# Minibinder variants against a bacterial glutaredoxin-like protein

Target, a bacterial glutaredoxin-like protein: MLKVYGSEMCPDCIECKCNLDRNNIEYDNIDITNSLKGLKEFLKLRDKDATFDDAKDNGYIGIPALVTDDGKLTLDWESFFTQQGIEVVHPGEAGAACGIDGKGC

Starting binder: NFLLFLKSKAYKLFIRRAEKIMKKPGKSKLELTFEIREAAVRIIYEIDEEEANIAAKEQVKLLN

The predicted pose of the binder on its target:
């Protein structure tokens, strides 16, 4: 099952999850700002995986972080969709409603 | 006792680190929240590691 590390306070995380939901992609939402367990899991990844090096150097958290079932980690969440031929929507900045049926996106 | 001392030291260290984090310019609420919570987790790991080291040291003494 796809794992998504993030926070409700993060606009990119909200948009990423909106795109997952509208495309009926099952995922495990791992909150890092309201869950101590989620934060500990995230820090284990962040401490060991070189994918976070650029984020750490620039003062970024590195969320949303996507980990697929085969253990591949990416911080480029839009590419996760476009590589599968899925068009990414950005409802949070445009004010567009994004429902599970996709009519407002 | 020693555990109470460690917890007291951990609280003081956390407060000092949190104060430094809160002074950083240009940080969003999300970034500050993450850094403060990360600091707490890191301090907990340091205490857990120290407790494990003390326990291991006591076991070696019993072997003698």
């Amino acid at each position: 099952m796809l794992k998504v590390y993030g926070s409700e306070m993060c606009p990119d995380c909200i948009e990423c999850k909106c795109n997952l939901d509208r495309n009926n992609i099952e995922y495990d939402n791992i909150d890092i700002t309201n869950s101590l367990k989620g934060l500990k899991e995230f820090l284990k990844l962040r401490d060991k995986d070189a994918t976070f090096d650029d984020a750490k150097d620039n003062g970024y958290i590195g969320i949303p972080a996507l980990v697929t079932d085969d253990g591949k980690l990416t911080l480029d969440w839009e590419s996760f969709f476009t590589q599968q031929g899925i068009e990414v929507v950005h409802p949070g900045e445009a004010g567009a409603a994004c429902g599970i049926d996709g009519k407002g996106c | 006792n020693f555990l109470l001392f460690l917890k007291s030291k951990a609280y003081k260290l956390f407060i000092r680190r949190a104060e430094k984090i809160m002074k950083k310019p240009g940080k969003s609420k999300l970034e500050l929240t993450f850094e403060i919570r990360e600091a707490a987790v890191r301090i907990i790991y340091e205490i857990d590691e120290e407790e494990a080291n003390i326990a291991a040291k006591e076991q070696v003494k019993l072997l003698n």

All structures and binding effects here were computed rather than measured, and may be mistaken.

## 1. K27N and F34M

K27N with F34M was predicted to diminish binding sharply. Binder F34, on helix 3, had nestled against target I32, L39, F42, L43, R46 and I61, while loop residue K27 only grazed target G59. The candidate could not be placed reliably. Losing the aromatic ring from this largely hydrophobic patch was the likelier cause, though neither mutation was tested alone.

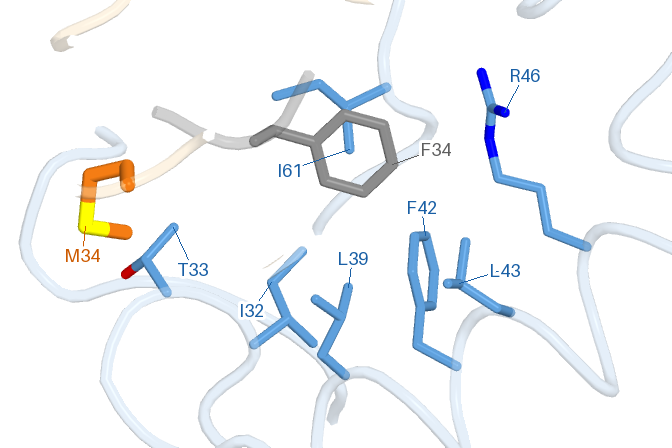
F34M overlaid on the earlier pose, with the old side chain gray, the new one orange and target residues, including L39, F42 and I61, blue. Each close-up shows one of several predicted models, with close polar atoms joined by dashes; the description keeps to bonds found in a majority of the models.

## 2. R37M

Predicted binding was greatly improved by R37M in helix 3. The arginine had touched target T33 and hydrogen-bonded to its backbone. Methionine gave up that bond but lay against target T33, N34 and L36. Binder V41 and Y45 also reached target L36, and binder T33 met target M9. A flexible, nonpolar side chain probably let the helix settle around L36. This candidate became the incumbent.

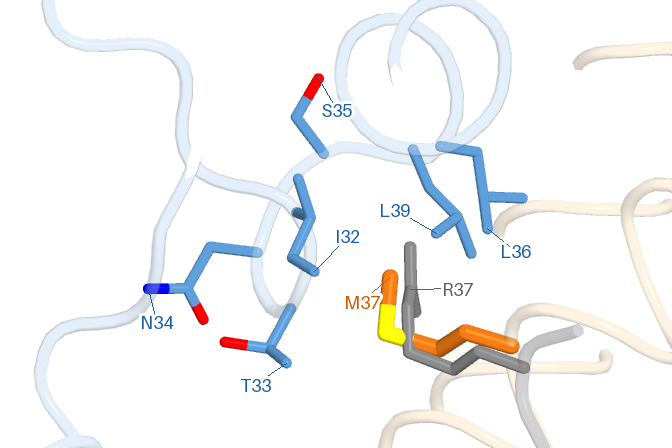
R37M beside target T33, N34, S35 and L36.

## 3. F2Y and E46D

With F2Y and E46D, the candidate was expected to be a stronger binder. Position 2, in helix 1, had no lasting target contact in either form. In helix 3, the shorter aspartate kept glutamate's salt bridge to target K40. The contacts neither explained the gain nor singled out a mutation, and both were carried forward.

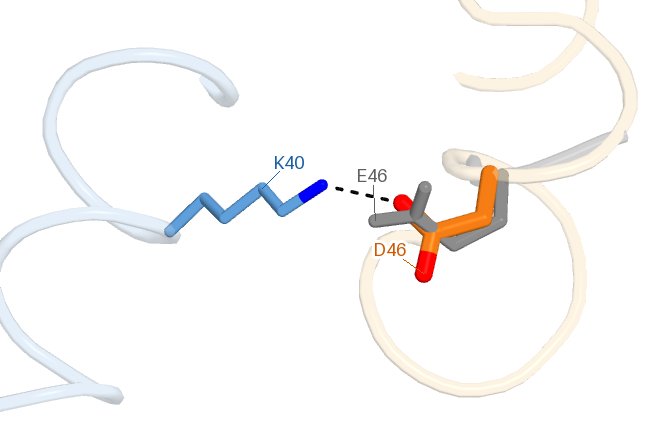
E46D with target K40.

## 4. L30V and T33L

The helix 3 pair L30V and T33L greatly reduced predicted binding. Binder L30 had covered target M9, C10, I61 and C105, whereas the shorter valine missed the cysteines. Binder L33 retained threonine's contacts with target M9 and T33.

Elsewhere, binder K27 gained a hydrogen bond to the backbone of target G59, and binder E31 leaned on target I61. Binder M37 traded target N34 and L36 for L39, and binder V41 also lost L36. The helix seemed to have shifted, through either mutation or both, and the incumbent stayed.

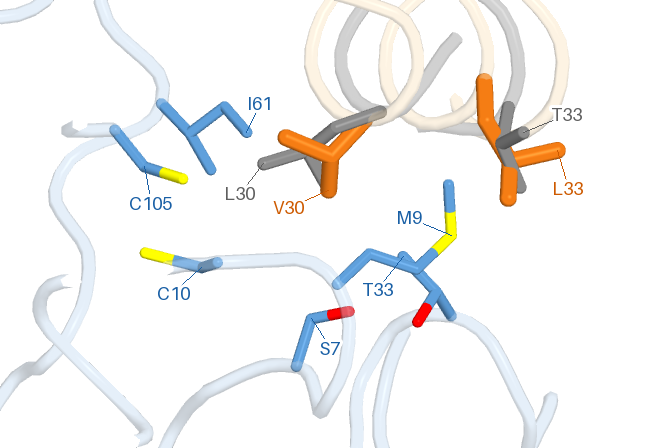
Binder L30V and T33L near target M9, C10, T33, I61 and C105.

## 5. E38W and V41M

Combining E38W and V41M in helix 3 was expected to give a much weaker binder. Binder E38 had rested on target L43, and V41 had fitted among target L36, L39, K40 and L43. No dependable binding mode emerged. Either larger side chain could have crowded this closely fitted patch.

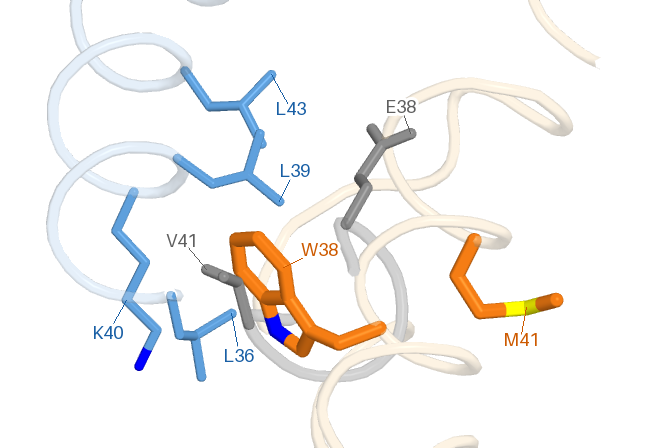
E38W and V41M with target L36, L39, K40 and L43.

## 6. E31S and E38P

E31S plus E38P was predicted to diminish binding severely. Binder E31 had only brushed target G59 and I61, while E38 had touched target L43. The new complex was too uncertain to read. Proline lacks a backbone amide hydrogen and may have disrupted helix 3, although E31S could have contributed.

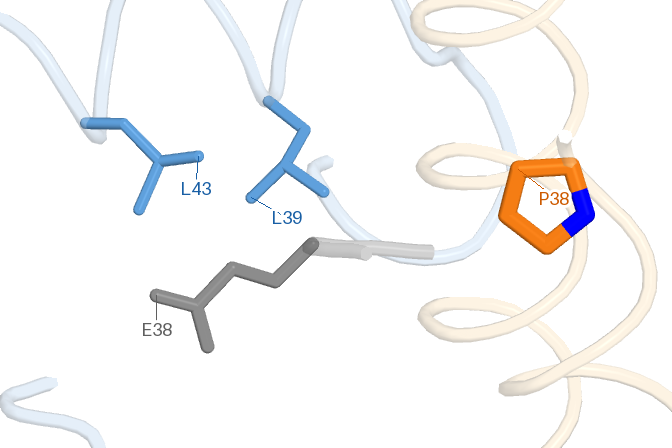
E38P superimposed on the earlier pose, near target L39 and L43.

## 7. D46W

Predicted binding was much reduced by D46W. The salt bridge to target K40 vanished, and tryptophan found no stable partner. Binder V41, Y45 and N53 also lost target L36, suggesting that an acid at position 46 helped hold the neighboring surface in place.

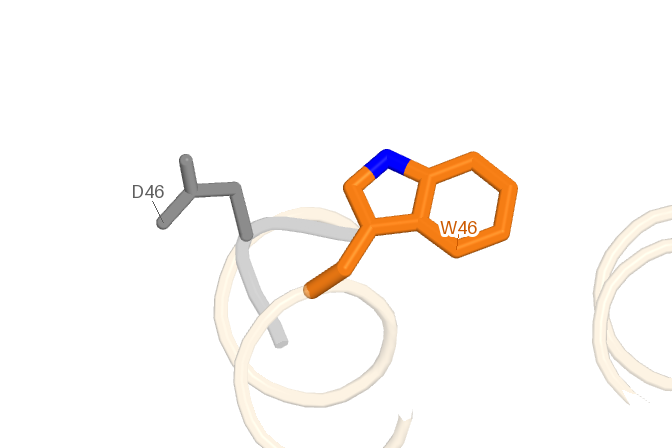
D46W with the old binder laid onto the new pose and no target residue close enough to draw.

## 8. M37E

The M37E candidate was expected to be a far weaker binder. Methionine had run along target T33, N34, S35 and L36, but glutamate yielded no convincing placement. Both charged residues tried here fared much worse than methionine, consistent with a cost for burying charge beside target L36.

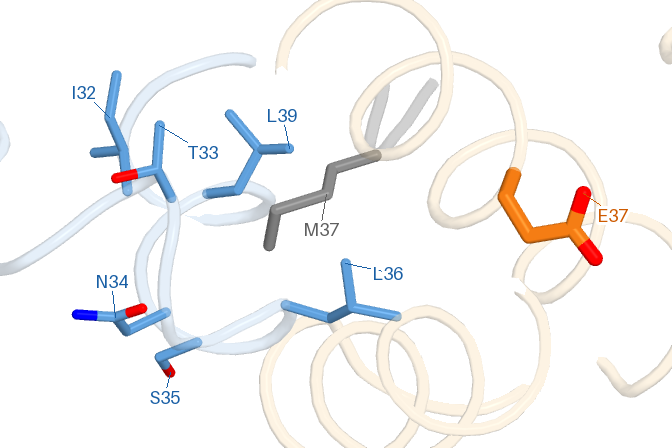
M37E overlaid on the earlier pose, beside target T33, N34, S35 and L36.

## 9. K29R and E38R

Together, K29R and E38R in helix 3 were predicted to diminish binding heavily. Binder K29 had lain against target M9, and E38 against target L43. The candidate's orientation was unresolved. A long cation at position 38 might have been unwelcome near target R46, but its effect could not be separated from that of K29R.

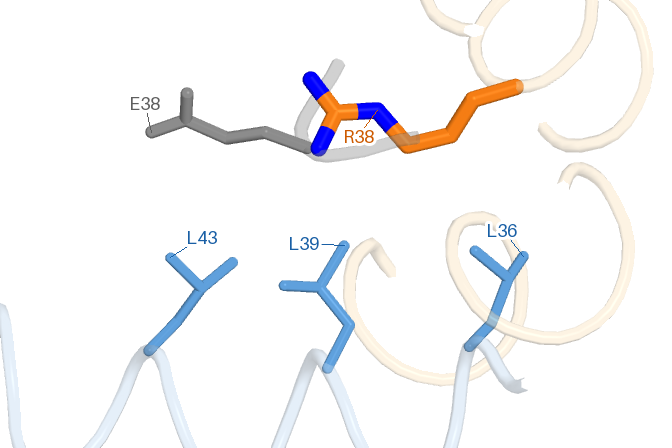
E38R placed on the earlier pose, with target L36, L39 and L43.

## 10. E38M

E38M alone left predicted binding sharply reduced. Methionine touched target L43 as glutamate had, but binder M37 lost target N34, binder Y45 lost target L36, and the salt bridge from binder D46 to target K40 broke. Accommodating this long nonpolar side chain may have unsettled the rest of the helix.

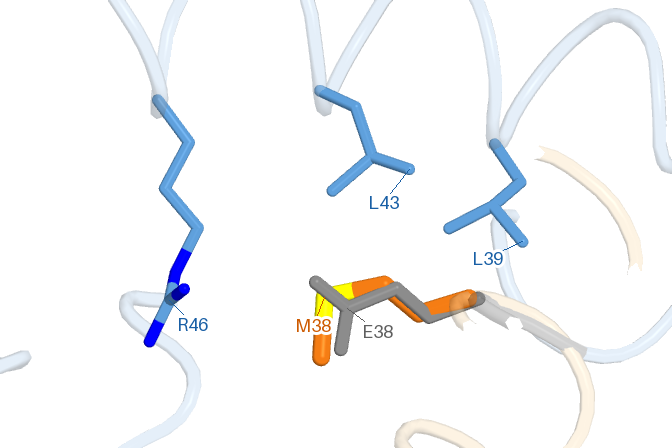
E38M near target L39, L43 and R46.

## 11. L6K

L6K, in helix 1, was predicted to boost binding. Neither leucine nor lysine engaged the target consistently, so the contacts offered no explanation. An indirect effect on the binder's fold or charge was possible. The candidate became the incumbent, adding L6K to F2Y, R37M and E46D.

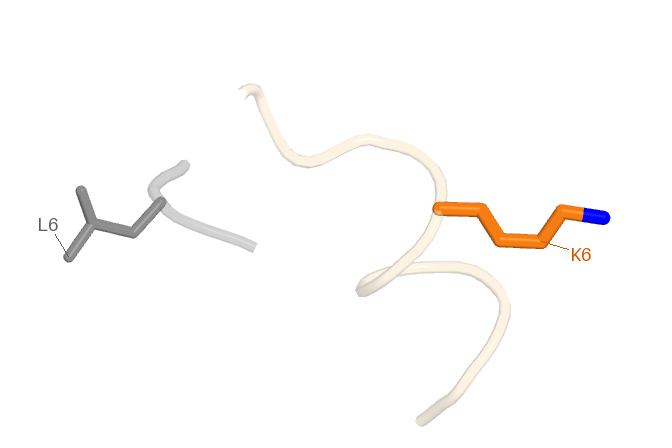
L6K with the old binder superimposed on the new pose and no target residue within drawing range.

## 12. R42W

R42W in helix 3 was expected to make a weaker binder. Arginine's salt bridge to target D47 gave way to tryptophan contact with target L43. Binder L30 gained target C105, but binder F34 lost target R46 and binder E38 lost L43. The new nonpolar contacts apparently did not compensate for the charge pair, and R42 was retained.

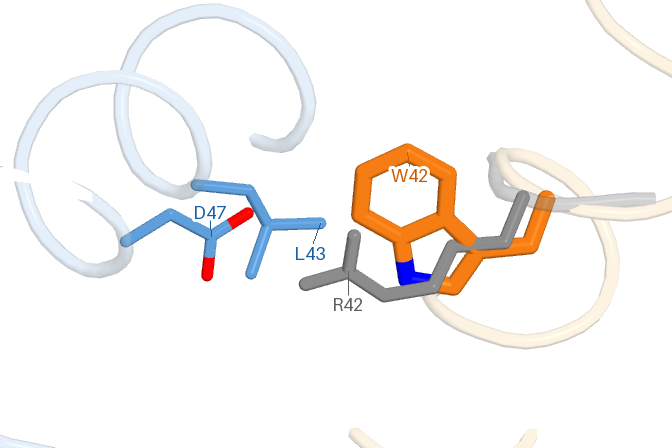
R42W with target L43 and D47.

## 13. V41D and Y45F

With V41D and Y45F in helix 3, predicted binding was greatly reduced. Binder V41 had sat among target L36, L39, K40 and L43, and Y45 against target L36 and K40. No trustworthy complex resulted. Placing a carboxylate among leucines seemed more costly than removing tyrosine's hydroxyl, but the pairing left this unproven.

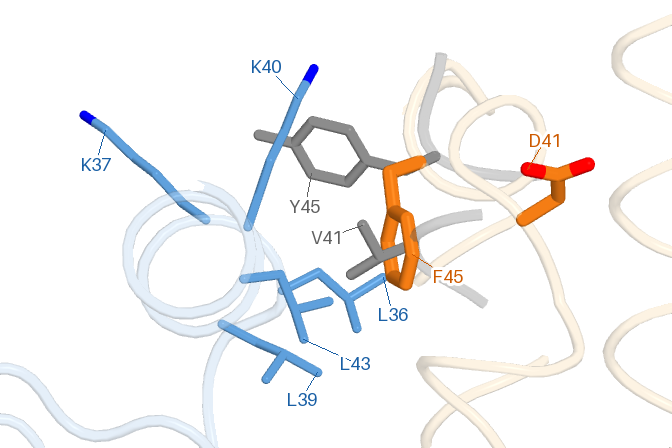
V41D and Y45F overlaid on the earlier pose, with target L36, L39, K40 and L43.

## 14. K57Q

K57Q in helix 4 left predicted binding essentially unchanged. Lysine had made no persistent contact, and glutamine only skimmed target T33 and N34, probably too lightly to matter. The incumbent was kept.

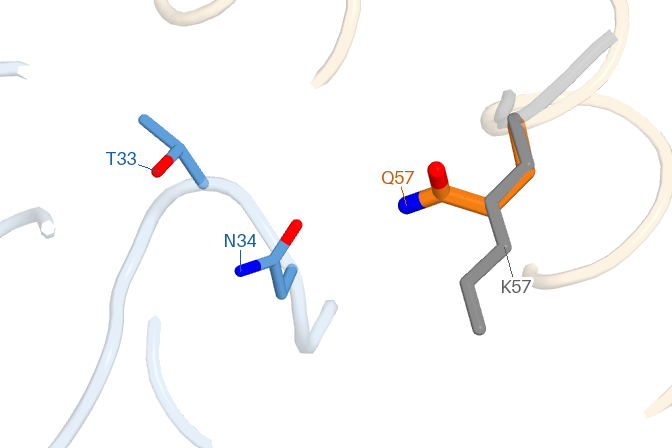
K57Q near target T33 and N34.

## 15. N53E

The N53E candidate was expected to bind about as well as the incumbent. Asparagine, on helix 4, had touched target L36. Glutamate contacted target S35 and L36 and hydrogen-bonded to the backbone of target L36 and K37. The cost of stripping water from its charge may have offset those bonds, and the mutation was not adopted.

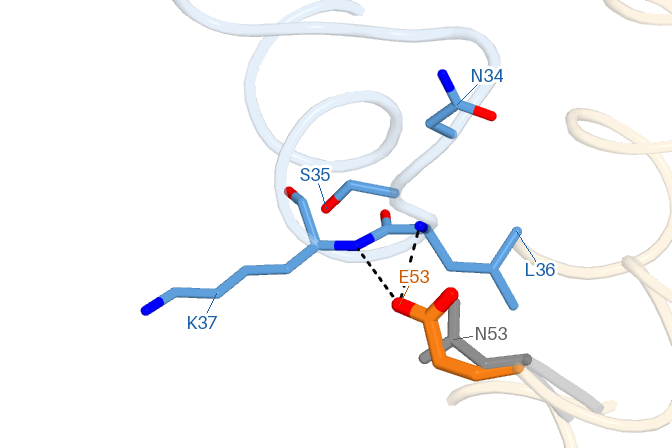
N53E beside target S35, L36 and K37.

## 16. K57T

K57T made little difference to predicted binding. Like lysine, threonine had no sustained target contact, consistent with a peripheral position. The incumbent kept K57.

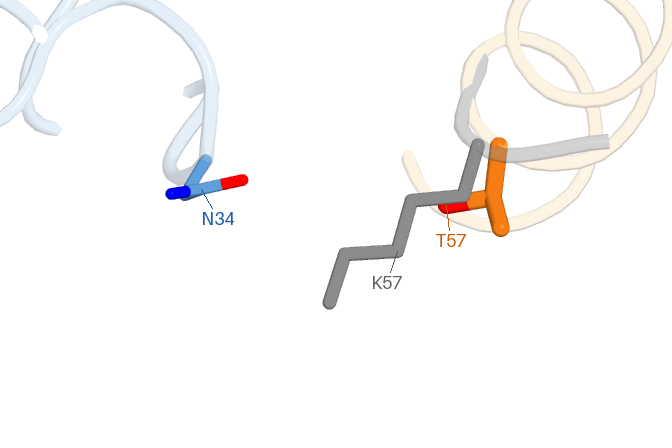
K57T with target N34.

## 17. E38V

Predicted binding held roughly steady with E38V. Valine preserved the contact with target L43 and added target L39, while binder F34 lost L43. Glutamate's charge thus appeared dispensable, and the contrast with methionine suggested that a nonpolar replacement needed to be compact. E38 remained in the incumbent.

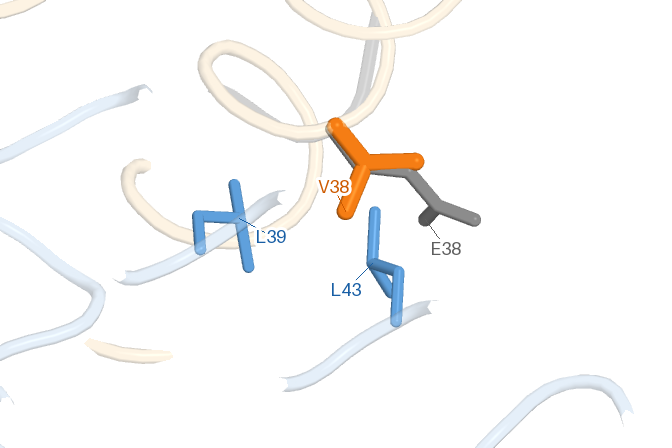
E38V against target L39 and L43.

## 18. T33E

Binder T33E, in helix 3, was predicted to diminish binding drastically. Threonine had fitted against target M9 and T33, whereas the glutamate candidate had no well-defined placement. Charge or extra length may have suited this spot poorly. The earlier leucine was also larger, but its pairing with L30V prevented a clean comparison.

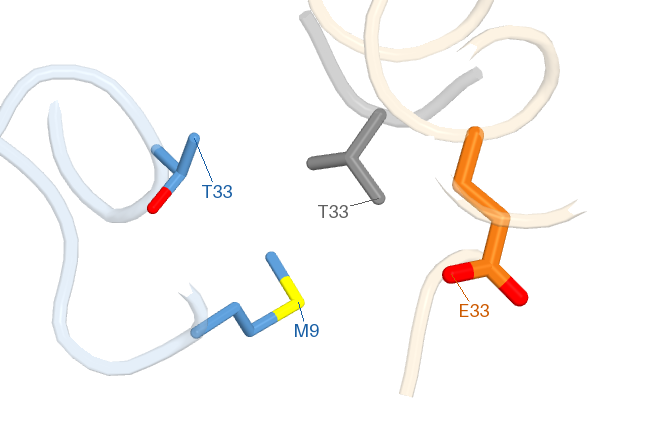
Binder T33E superimposed on the earlier pose, near target M9 and T33.

## 19. N53I

N53I was expected to leave binding about the same. Isoleucine rested on target L36, as asparagine had. With amide, acidic and nonpolar side chains faring alike, position 53 appeared tolerant, and the incumbent stood.

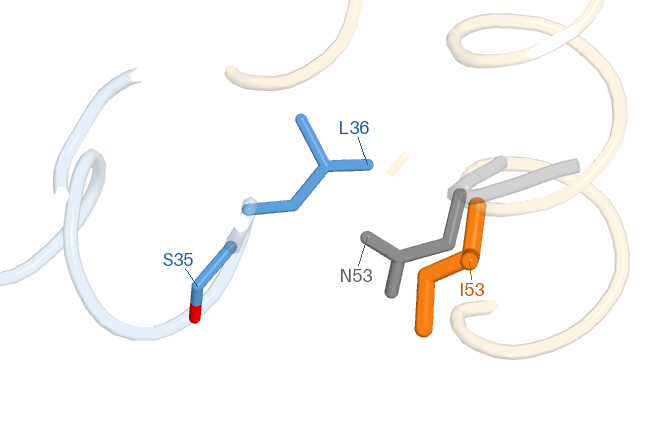
N53I beside target S35 and L36.

## Final design and what the target favors

Candidate 11 was the best overall, carrying F2Y, L6K, R37M and E46D. Its interface was modelled with confidence, and it was expected to be a far stronger binder than the start.

Final sequence: NYLLFKKSKAYKLFIRRAEKIMKKPGKSKLELTFEIMEAAVRIIYDIDEEEANIAAKEQVKLLN

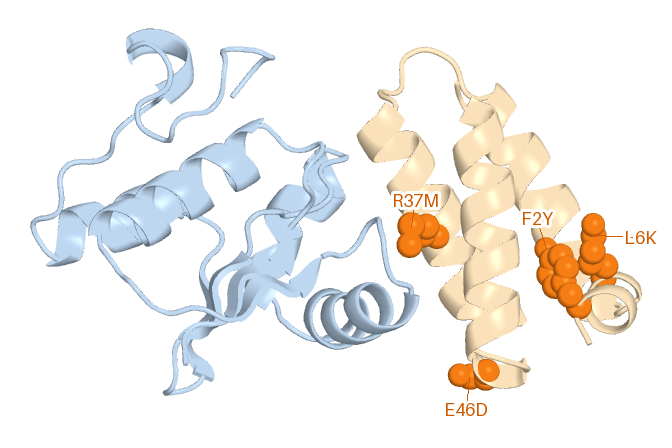
The whole final complex, with the target pale blue, the binder pale orange and the side chains changed by F2Y, L6K, R37M and E46D as orange spheres.

The predictions favored a largely nonpolar face on binder helix 3. Aromatic F34 covered the patch around target F42 and I61, uncharged M37 followed target T33 through L36, and compact V41 sat among the target's leucines, with Y45 alongside. Binder L30 and a small, neutral T33 met target M9. The case for M37 and T33 rested on single mutations, while that for L30, F34, V41 and Y45 came from contacts and paired changes.

At the edge of this face, the predictions favored complementary charges: arginine at binder position 42 for target D47, and an acid at position 46 for target K40. Binder position 38 accepted glutamate or valine, positions 53 and 57 tolerated the replacements tried, and lysine was preferred to leucine at position 6, outside the interface.

The computed outcomes argued against charge at binder position 37, glutamate at 33, methionine at 38, and exchanging either salt bridge for tryptophan. Less directly, they cautioned against charge or bulk at 41, and against proline or large side chains at 38.